A tryptophan on a loop, next to a proline, marked one end of the site on this target, a bacterial proteinase inhibitor I42 chagasin domain-containing protein. The rest of the site spread over neighbouring loops and strands, and the binder was a helical miniprotein of 83 residues. Nothing was measured; all structures and effects on binding were computed.

Target sequence: MKVKAGEEFTISLKANPTTGYGWQLVSPLDPNLLKLMGSRFERKPSQQKLMGAGGHTVWTFKALGPGKADLLFHYQRPWEKDQEPARRKSFTVVID

Starting binder: HITAADVFVPATLVATLLRMPGESAFKTAQAKFKTVLKNFKRLVKAGEVTPEQKRNITKYIAYLKVEMKKKAIELEKERLANQ

A model of the two together, with the target as the first chain:
């Protein structure tokens, strides 16, 4: 994915945050390239009552300078040691 | 209407912020941890938490307390090294 320095951008990851599982950013974050601004959980109102349809955890970042950053997320319960993450997602962010 | 997500989502943010360098991220993590505790009390009072969710939130809070203590020690060591 490509972004410009000074822009905010989001990464949206499917989640059900009622189970104790959550997305953790497990790669180092280069402070010259990216700042984590926060995260929030979003769900469409029409879907939250049906089939236990999940929502999304939305991560907001700010691009600080030009370069290339790799982001690795694990879906896990962080207090459960010695467990493989249930899911992994990676992103390459190219900042101009 | 409060749900378990109002506890788990900010808890996840705390865990992430505690991995980040710098006192600013730590202060933000401390503020969000207060939100986790406040929302957990509200969730329990509202009766909107299952026994399993309550157990998992309790474990998450205990985990976060340990990680916050570790981070506080790390930052204090950095300050002393820079004197």
């Amino acid at each position: 994915m490509k972004v410009k320095a000074g822009e905010e951008f989001t990464i949206s990851l499917k989640a059900n945050p009622t189970t104790g599982y959550g997305w953790q950013l497990v790669s180092p974050l280069d402070p010259n390239l990216l700042k984590l601004m926060g995260s929030r959980f979003e769900r469409k109102p029409s879907q939250q009552k049906l089939m236990g349809a999940g929502g999304h955890t939305v991560w907001t970042f700010k691009a600080l300078g030009p370069g290339k950053a790799d982001l690795l997320f694990h879906y896990q319960r962080p207090w459960e040691k010695d467990q493989e993450p249930a899911r992994r997602k990676s992103f390459t962010v190219v900042i101009d | 209407h409060i749900t378990a997500a109002d506890v788990f989502v900010p808890a996840t943010l705390v865990a992430t912020l505690l991995r980040m360098p710098g006192e600013s991220a730590f202060k933000t993590a401390q503020a969000k941890f207060k939100t986790v505790l406040k929302n957990f009390k509200r969730l329990v009072k509202a009766g909107e938490v299952t026994p399993e969710q309550k157990r998992n939130i309790t474990k998450y809070i205990a985990y976060l307390k340990v990680e916050m203590k570790k981070k506080a020690i790390e930052l204090e060591k950095e300050r002393l090294a820079n004197q």

The binder's first helix laid Phe8, Val9 and Thr16 across the target's Pro17 loop and strands, while its third helix gathered Asn56, Lys59, Tyr60 and Tyr63 around target Trp79. Each trial mutated the parent, meaning the best binder up to that point.

The first trial put asparagine in place of Leu13, which grazed target Ser39, and valine in place of Tyr63, which rested on target Pro78 and Trp79. The predicted effect on binding, judged against the parent, was a reduction. Asn13 stayed marginal and Val63 kept both partners, though perhaps covering them less well than a ring.

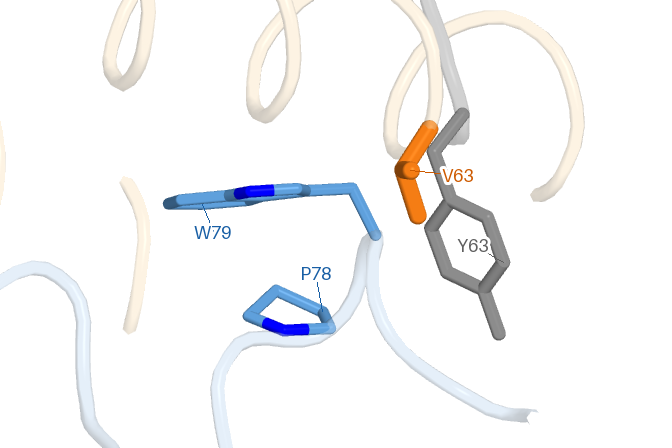
Valine in place of Tyr63 by target Pro78 and Trp79, with the old side chain gray, the new orange and the target blue. Only one of the repeated predictions is pictured each time, with dashes for its possible hydrogen bonds; the discussion ignores those that don't recur across predictions.

Next came leucine in place of Arg19, which brushed target Leu25 and Val26, and aspartate in place of Tyr63, against target Pro78 and Trp79. The computed verdict was a large loss. No reliable pose emerged, so I could only suspect that a carboxylate suited those nonpolar rings poorly.

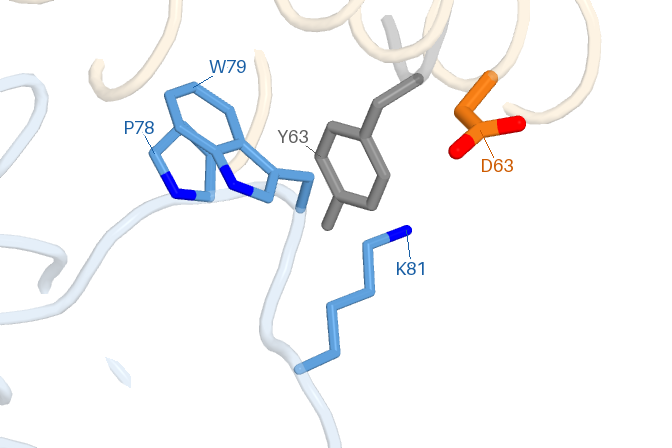
Aspartate in place of Tyr63 near target Pro78, Trp79 and Lys81.

Leucine in place of Phe8 came with lysine in place of Tyr60. The first ring had covered target Pro17, Thr18 and Gly20, the second target Pro78 and Trp79. The pair was predicted to impair binding severely. The binder could not be placed with confidence, and either ring might have been the costly loss.

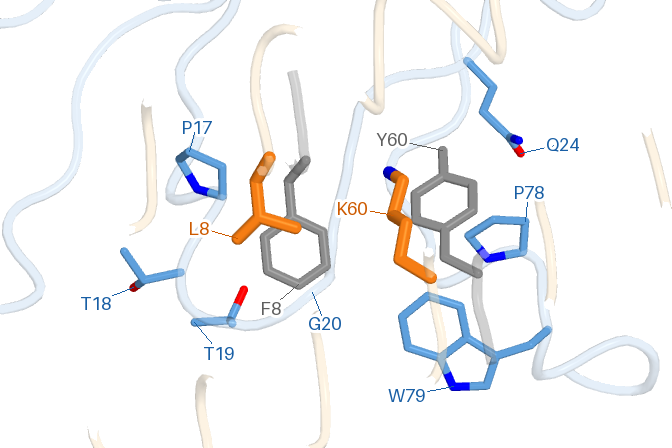
Leucine in place of Phe8 and lysine in place of Tyr60, with target Pro17, Thr18, Pro78 and Trp79.

The fourth trial put leucine in place of Ala4 and glutamine in place of Glu52, which had just reached target Thr18 and Arg77 respectively. The modelled effect was weaker binding. Leu4 settled on target Thr18 while binder Phe8 and Gln53 lost it, suggesting that the added bulk displaced its neighbours.

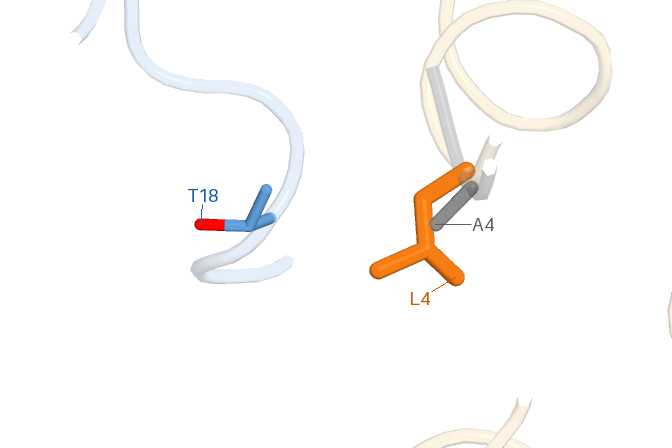
Leucine in place of Ala4 beside target Thr18.

Glutamine in place of Pro10, which had no lasting contact, accompanied glutamate in place of Leu13, at the edge of target Ser39. The predicted verdict was neutral, and the parent stayed. Neither new side chain engaged the target. Binder Asp6 gained a salt bridge to target Arg43 while binder Gln53 lost its hydrogen bond, so the shifts may have cancelled.

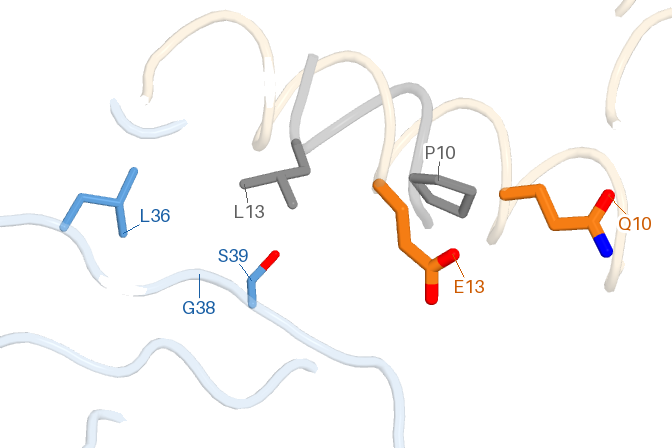
Glutamate in place of Leu13 and glutamine in place of Pro10, with target Leu36, Gly38 and Ser39.

Asparagine in place of Thr12 and phenylalanine in place of Leu13 changed residues that only skimmed target Trp23 and Ser39 respectively. Together they improved predicted binding and were carried forward. Asn12 lay on target Gly22 and hydrogen-bonded to Gln24 and the Trp23 backbone, while Phe13 covered target Gly38 and Ser39. Glycine leaves room on a strand for a ring, though either mutation could have supplied the gain.

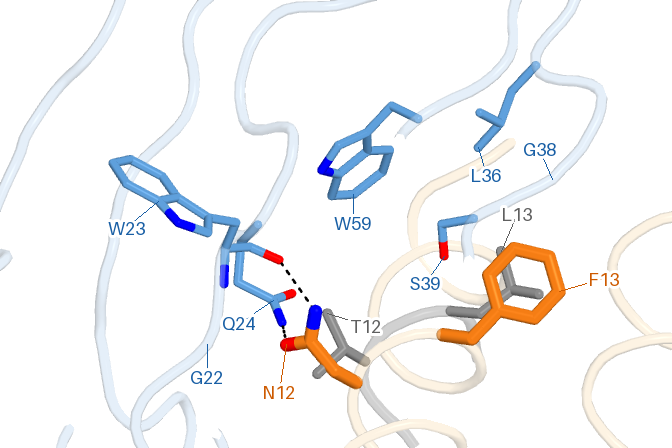
Asparagine in place of Thr12 and phenylalanine in place of Leu13, with target Gly22, Trp23, Gln24, Gly38 and Ser39.

The seventh trial put tryptophan in place of Ala5, on target Pro17, and alanine in place of Lys59, on target Trp79. Against the new parent, the computed effect was a large reduction. Ala59 kept its partner, and Trp5 spread over target Pro17, Thr18, Phe41 and Arg43. Binder Asn12 and Gln53 lost their hydrogen bonds, however, as though the indole had wedged the surfaces apart.

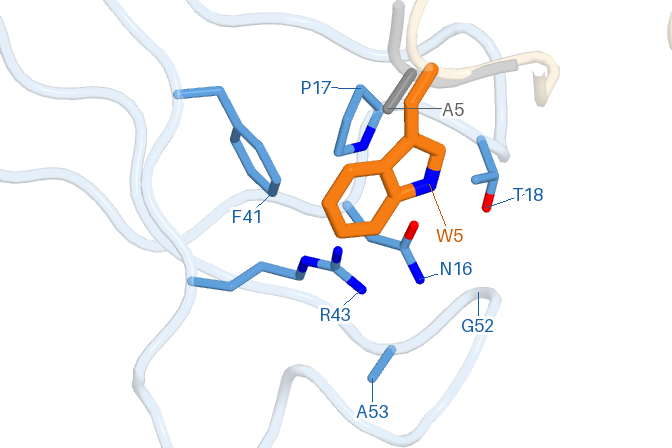
Tryptophan in place of Ala5 among target Pro17, Thr18, Phe41 and Arg43.

Tyrosine in place of Arg19, loosely against target Gln24, Leu25 and Val26, was paired with asparagine in place of Glu48, a loop residue grazing target Met51. The modelled verdict was a loss. Tyr19 only brushed target Leu25, Asn48 held nothing, and binder Asn12 lost its bond to target Trp23. The blame could not be apportioned.

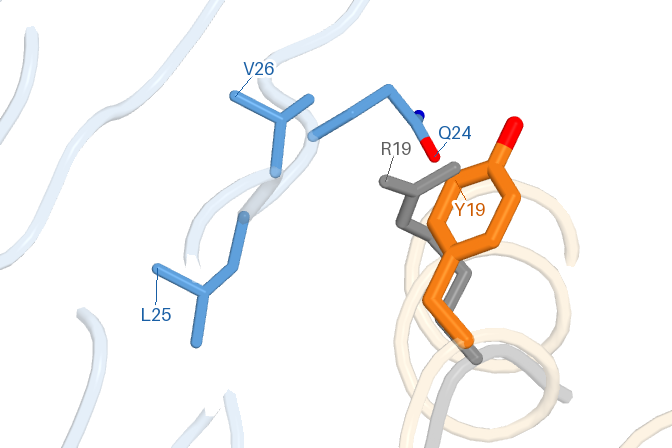
Tyrosine in place of Arg19 by target Gln24, Leu25 and Val26.

Serine in place of Thr16, which leaned on target Trp59, came with glutamate in place of Ser24, an unengaged residue of the second helix. The pair strengthened predicted binding and gave the next parent. Ser16 kept its partner, packed against target Leu25 and hydrogen-bonded to its backbone, and Glu24 formed a salt bridge with target Lys35. Dropping a methyl may have let the helix sit closer, and the gains apparently outweighed binder Asn12 losing its bond to target Trp23.

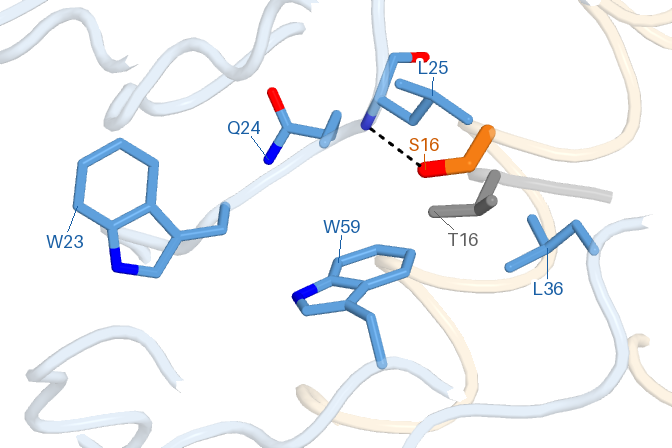
Serine in place of Thr16 beside target Leu25 and Trp59.

Then came tyrosine in place of that Ser16 and aspartate in place of Arg19, by now resting on target Val26. The effect on predicted binding was a steep drop. The pose shifted, Tyr16 moved to target Leu36, Gly38 and Ser39, and Asp19 found no partner. The ring was probably too large for the serine's niche.

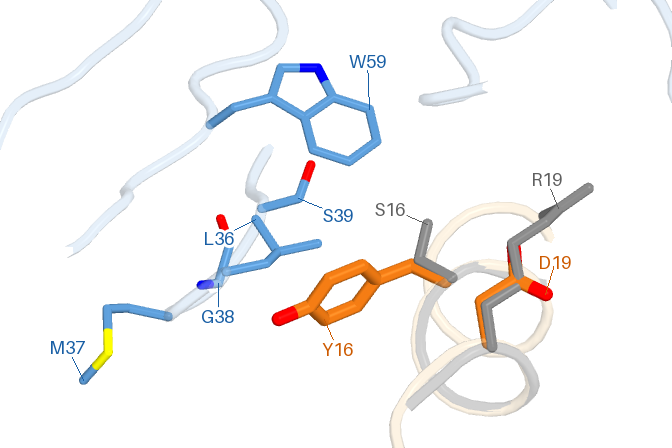
Tyrosine in place of Ser16 and aspartate in place of Arg19, with the old binder overlaid on the new pose by target Leu36, Gly38 and Ser39.

Glycine in place of Ala4, which grazed target Pro17, accompanied methionine in place of Phe13, which spanned target Leu36 to Ser39. The computed verdict was a heavy loss. Gly4 made no stable contact, and Met13 kept only target Leu36 and Gly38. Thinner coverage of the strand and a helix loosened by glycine were both plausible causes.

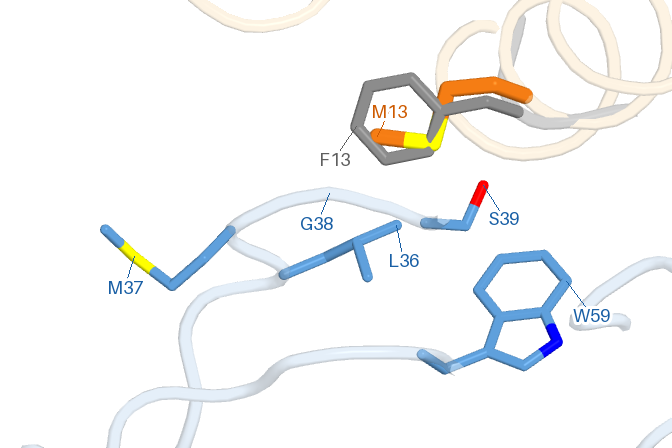
Methionine in place of Phe13 over target Leu36, Met37, Gly38 and Ser39.

The twelfth trial put valine in place of Thr35, which had no regular partner, and phenylalanine in place of Asn56, on target Trp79. This was predicted to weaken binding. Phe56 kept target Trp79 and added Arg77, so the contacts did not explain the result.

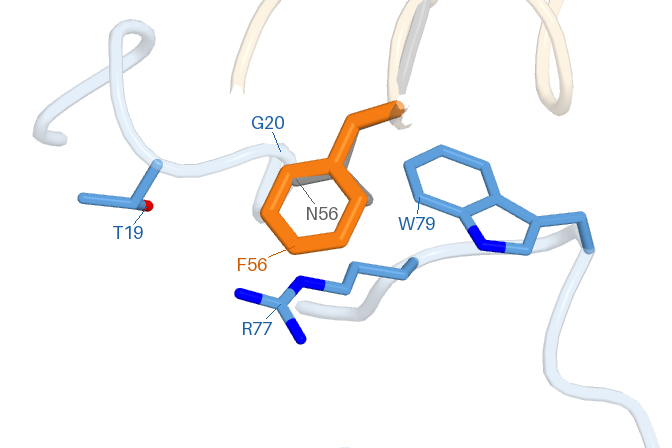
Phenylalanine in place of Asn56 near target Arg77 and Trp79.

Alanine in place of Met20, a loop residue lying on target Leu25 and Leu29, came with proline in place of Asn56, beside target Trp79. The modelled effect was a large reduction. Ala20 scarcely reached target Leu29. Pro56 kept its contact but may have distorted the third helix, where Gln53 lost its hydrogen bond.

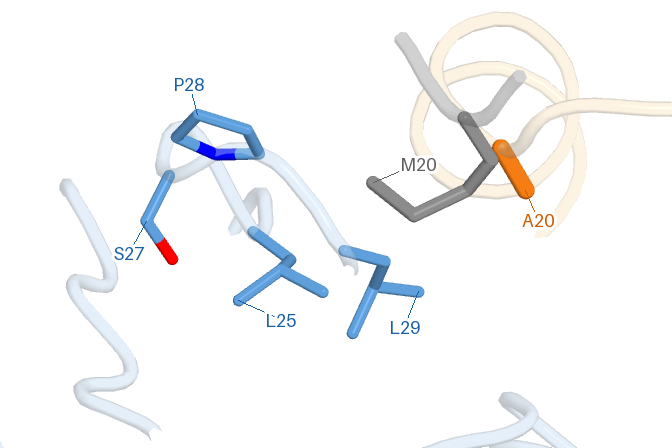
Alanine in place of Met20 by target Leu25 and Leu29.

Asparagine in place of Thr3, on target Met51, was combined with isoleucine in place of Phe8, on target Pro17, Thr18 and Gly20. The predicted verdict was a large loss. Asn3 merely grazed target Arg43, and Ile8 retained only target Pro17. A branched side chain seemed unable to cover the loop as the flat ring had.

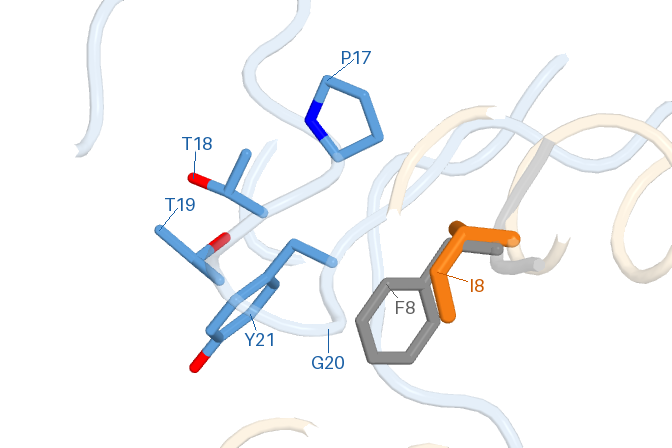
Isoleucine in place of Phe8 against target Pro17, Thr18 and Gly20.

Alanine in place of Met20, on target Leu25 and Leu29, returned with methionine in place of Glu24, the partner of target Lys35. The pair greatly impaired computed binding. The salt bridge went, Ala20 again fell short of the leucines, and binder Ser16 again lost its packing against target Leu25. That implicated the loss of Met20, though it was never changed alone.

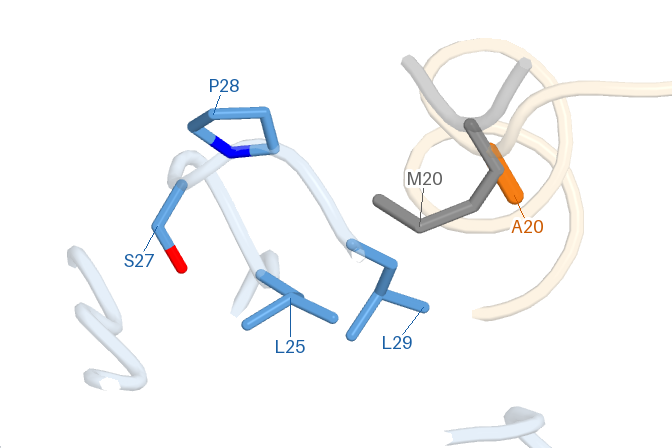
Alanine in place of Met20, with target Leu25, Ser27, Pro28 and Leu29.

Isoleucine in place of Phe8, on the target's Pro17 loop, was then paired with aspartate in place of Val9, which touched target Pro17, Arg40 and Phe41. The predicted effect was much weaker binding. Asp9 hydrogen-bonded to the backbone of target Phe41 but formed no salt bridge with Arg40, and Ile8 again held only target Pro17. Partly burying a charge may have added to the cost.

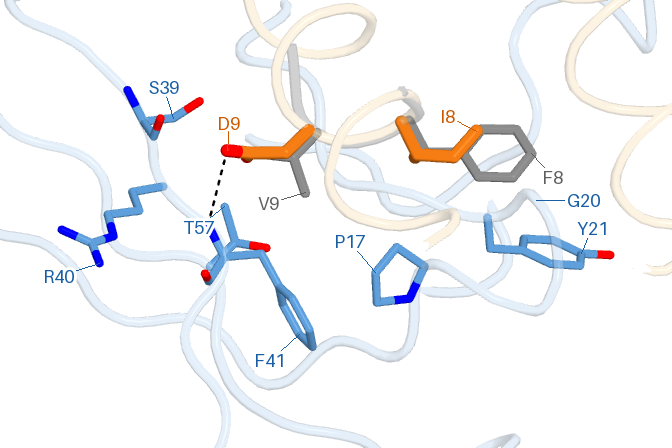
Aspartate in place of Val9 and isoleucine in place of Phe8, with target Pro17, Arg40 and Phe41.

Tyrosine in place of Phe13, along target Leu36 to Ser39, accompanied leucine in place of Met20, on target Leu25 and Leu29. The modelled verdict was a loss. Tyr13 gave up target Met37, and Leu20 traded target Leu25 for Leu36, hinting that exact shape mattered here as well as hydrophobicity.

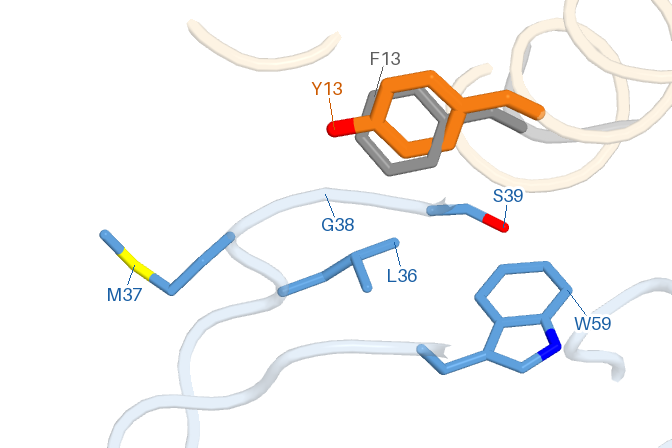
Tyrosine in place of Phe13 over target Leu36, Met37, Gly38 and Ser39.

Threonine in place of Ser16 and alanine in place of Gln53 changed residues hydrogen-bonded to the target backbone, at Leu25 and Thr18 respectively. The pair was predicted to impair binding sharply. Both bonds disappeared, and Thr16 touched only target Trp59. The Gln53 bond had gone without net cost in the fifth trial, so I suspected position 16, without proof.

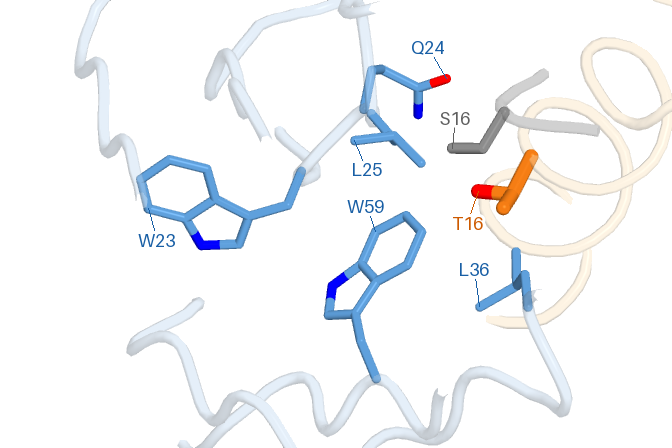
Threonine in place of Ser16 beside target Leu25 and Trp59.

Tyrosine in place of Arg19, on target Val26, was tried with alanine in place of Glu78, an unengaged residue of the third helix. The predicted effect on binding was an improvement, and both were kept. Tyr19 lay on target Val26 and Ala78 stayed unengaged, so the contacts offered no clear reason. The same tyrosine had been part of a loss in the eighth trial, suggesting that the parent or the companion mutation mattered.

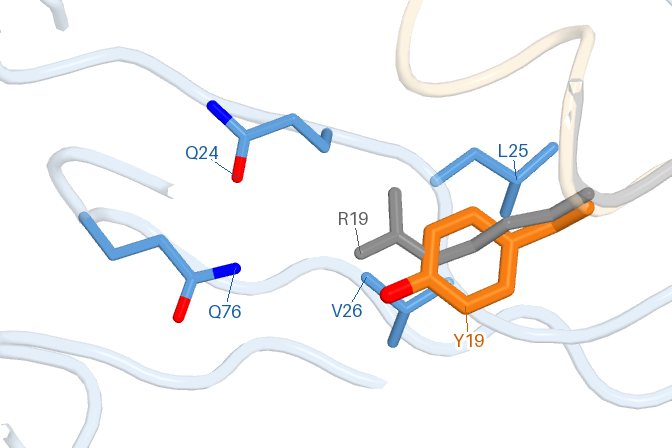
Tyrosine in place of Arg19, with target Gln24, Leu25, Val26 and Gln76.

That design was the best overall, carrying Asn12, Phe13, Ser16, Tyr19, Glu24 and Ala78. Its interface was modelled with confidence, and its predicted binding was far better than the starting binder's.

Final binder: HITAADVFVPANFVASLLYMPGEEAFKTAQAKFKTVLKNFKRLVKAGEVTPEQKRNITKYIAYLKVEMKKKAIELEKARLANQ

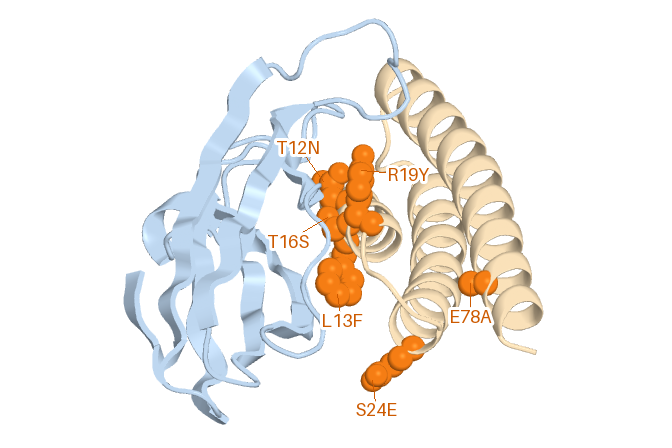
The final complex, with the target pale blue, the binder pale orange and side chains that differ from the start as orange spheres.

Bearing in mind that mutations always came in pairs, the predictions favored a first helix with phenylalanine at 8 on the target's Pro17 loop, valine at 9 against target Phe41, and phenylalanine at 13 over target Gly38. Alongside these they favored small hydrogen-bonding residues: asparagine at 12 for target Gln24 and serine at 16 for the target's Leu25 backbone. Further along, tyrosine at 19 was accommodated on target Val26, a long nonpolar methionine at 20 suited target Leu25 and Leu29, and glutamate at 24 paired with target Lys35. On the third helix, they favored keeping Tyr60 and Tyr63 around target Pro78 and Trp79, supported by binder Gln53, Asn56 and Lys59. They argued against bulk at binder positions 4, 5, 16 and 56, charges replacing the nonpolar contacts, shortening Met20, and glycine or proline introduced into the helices.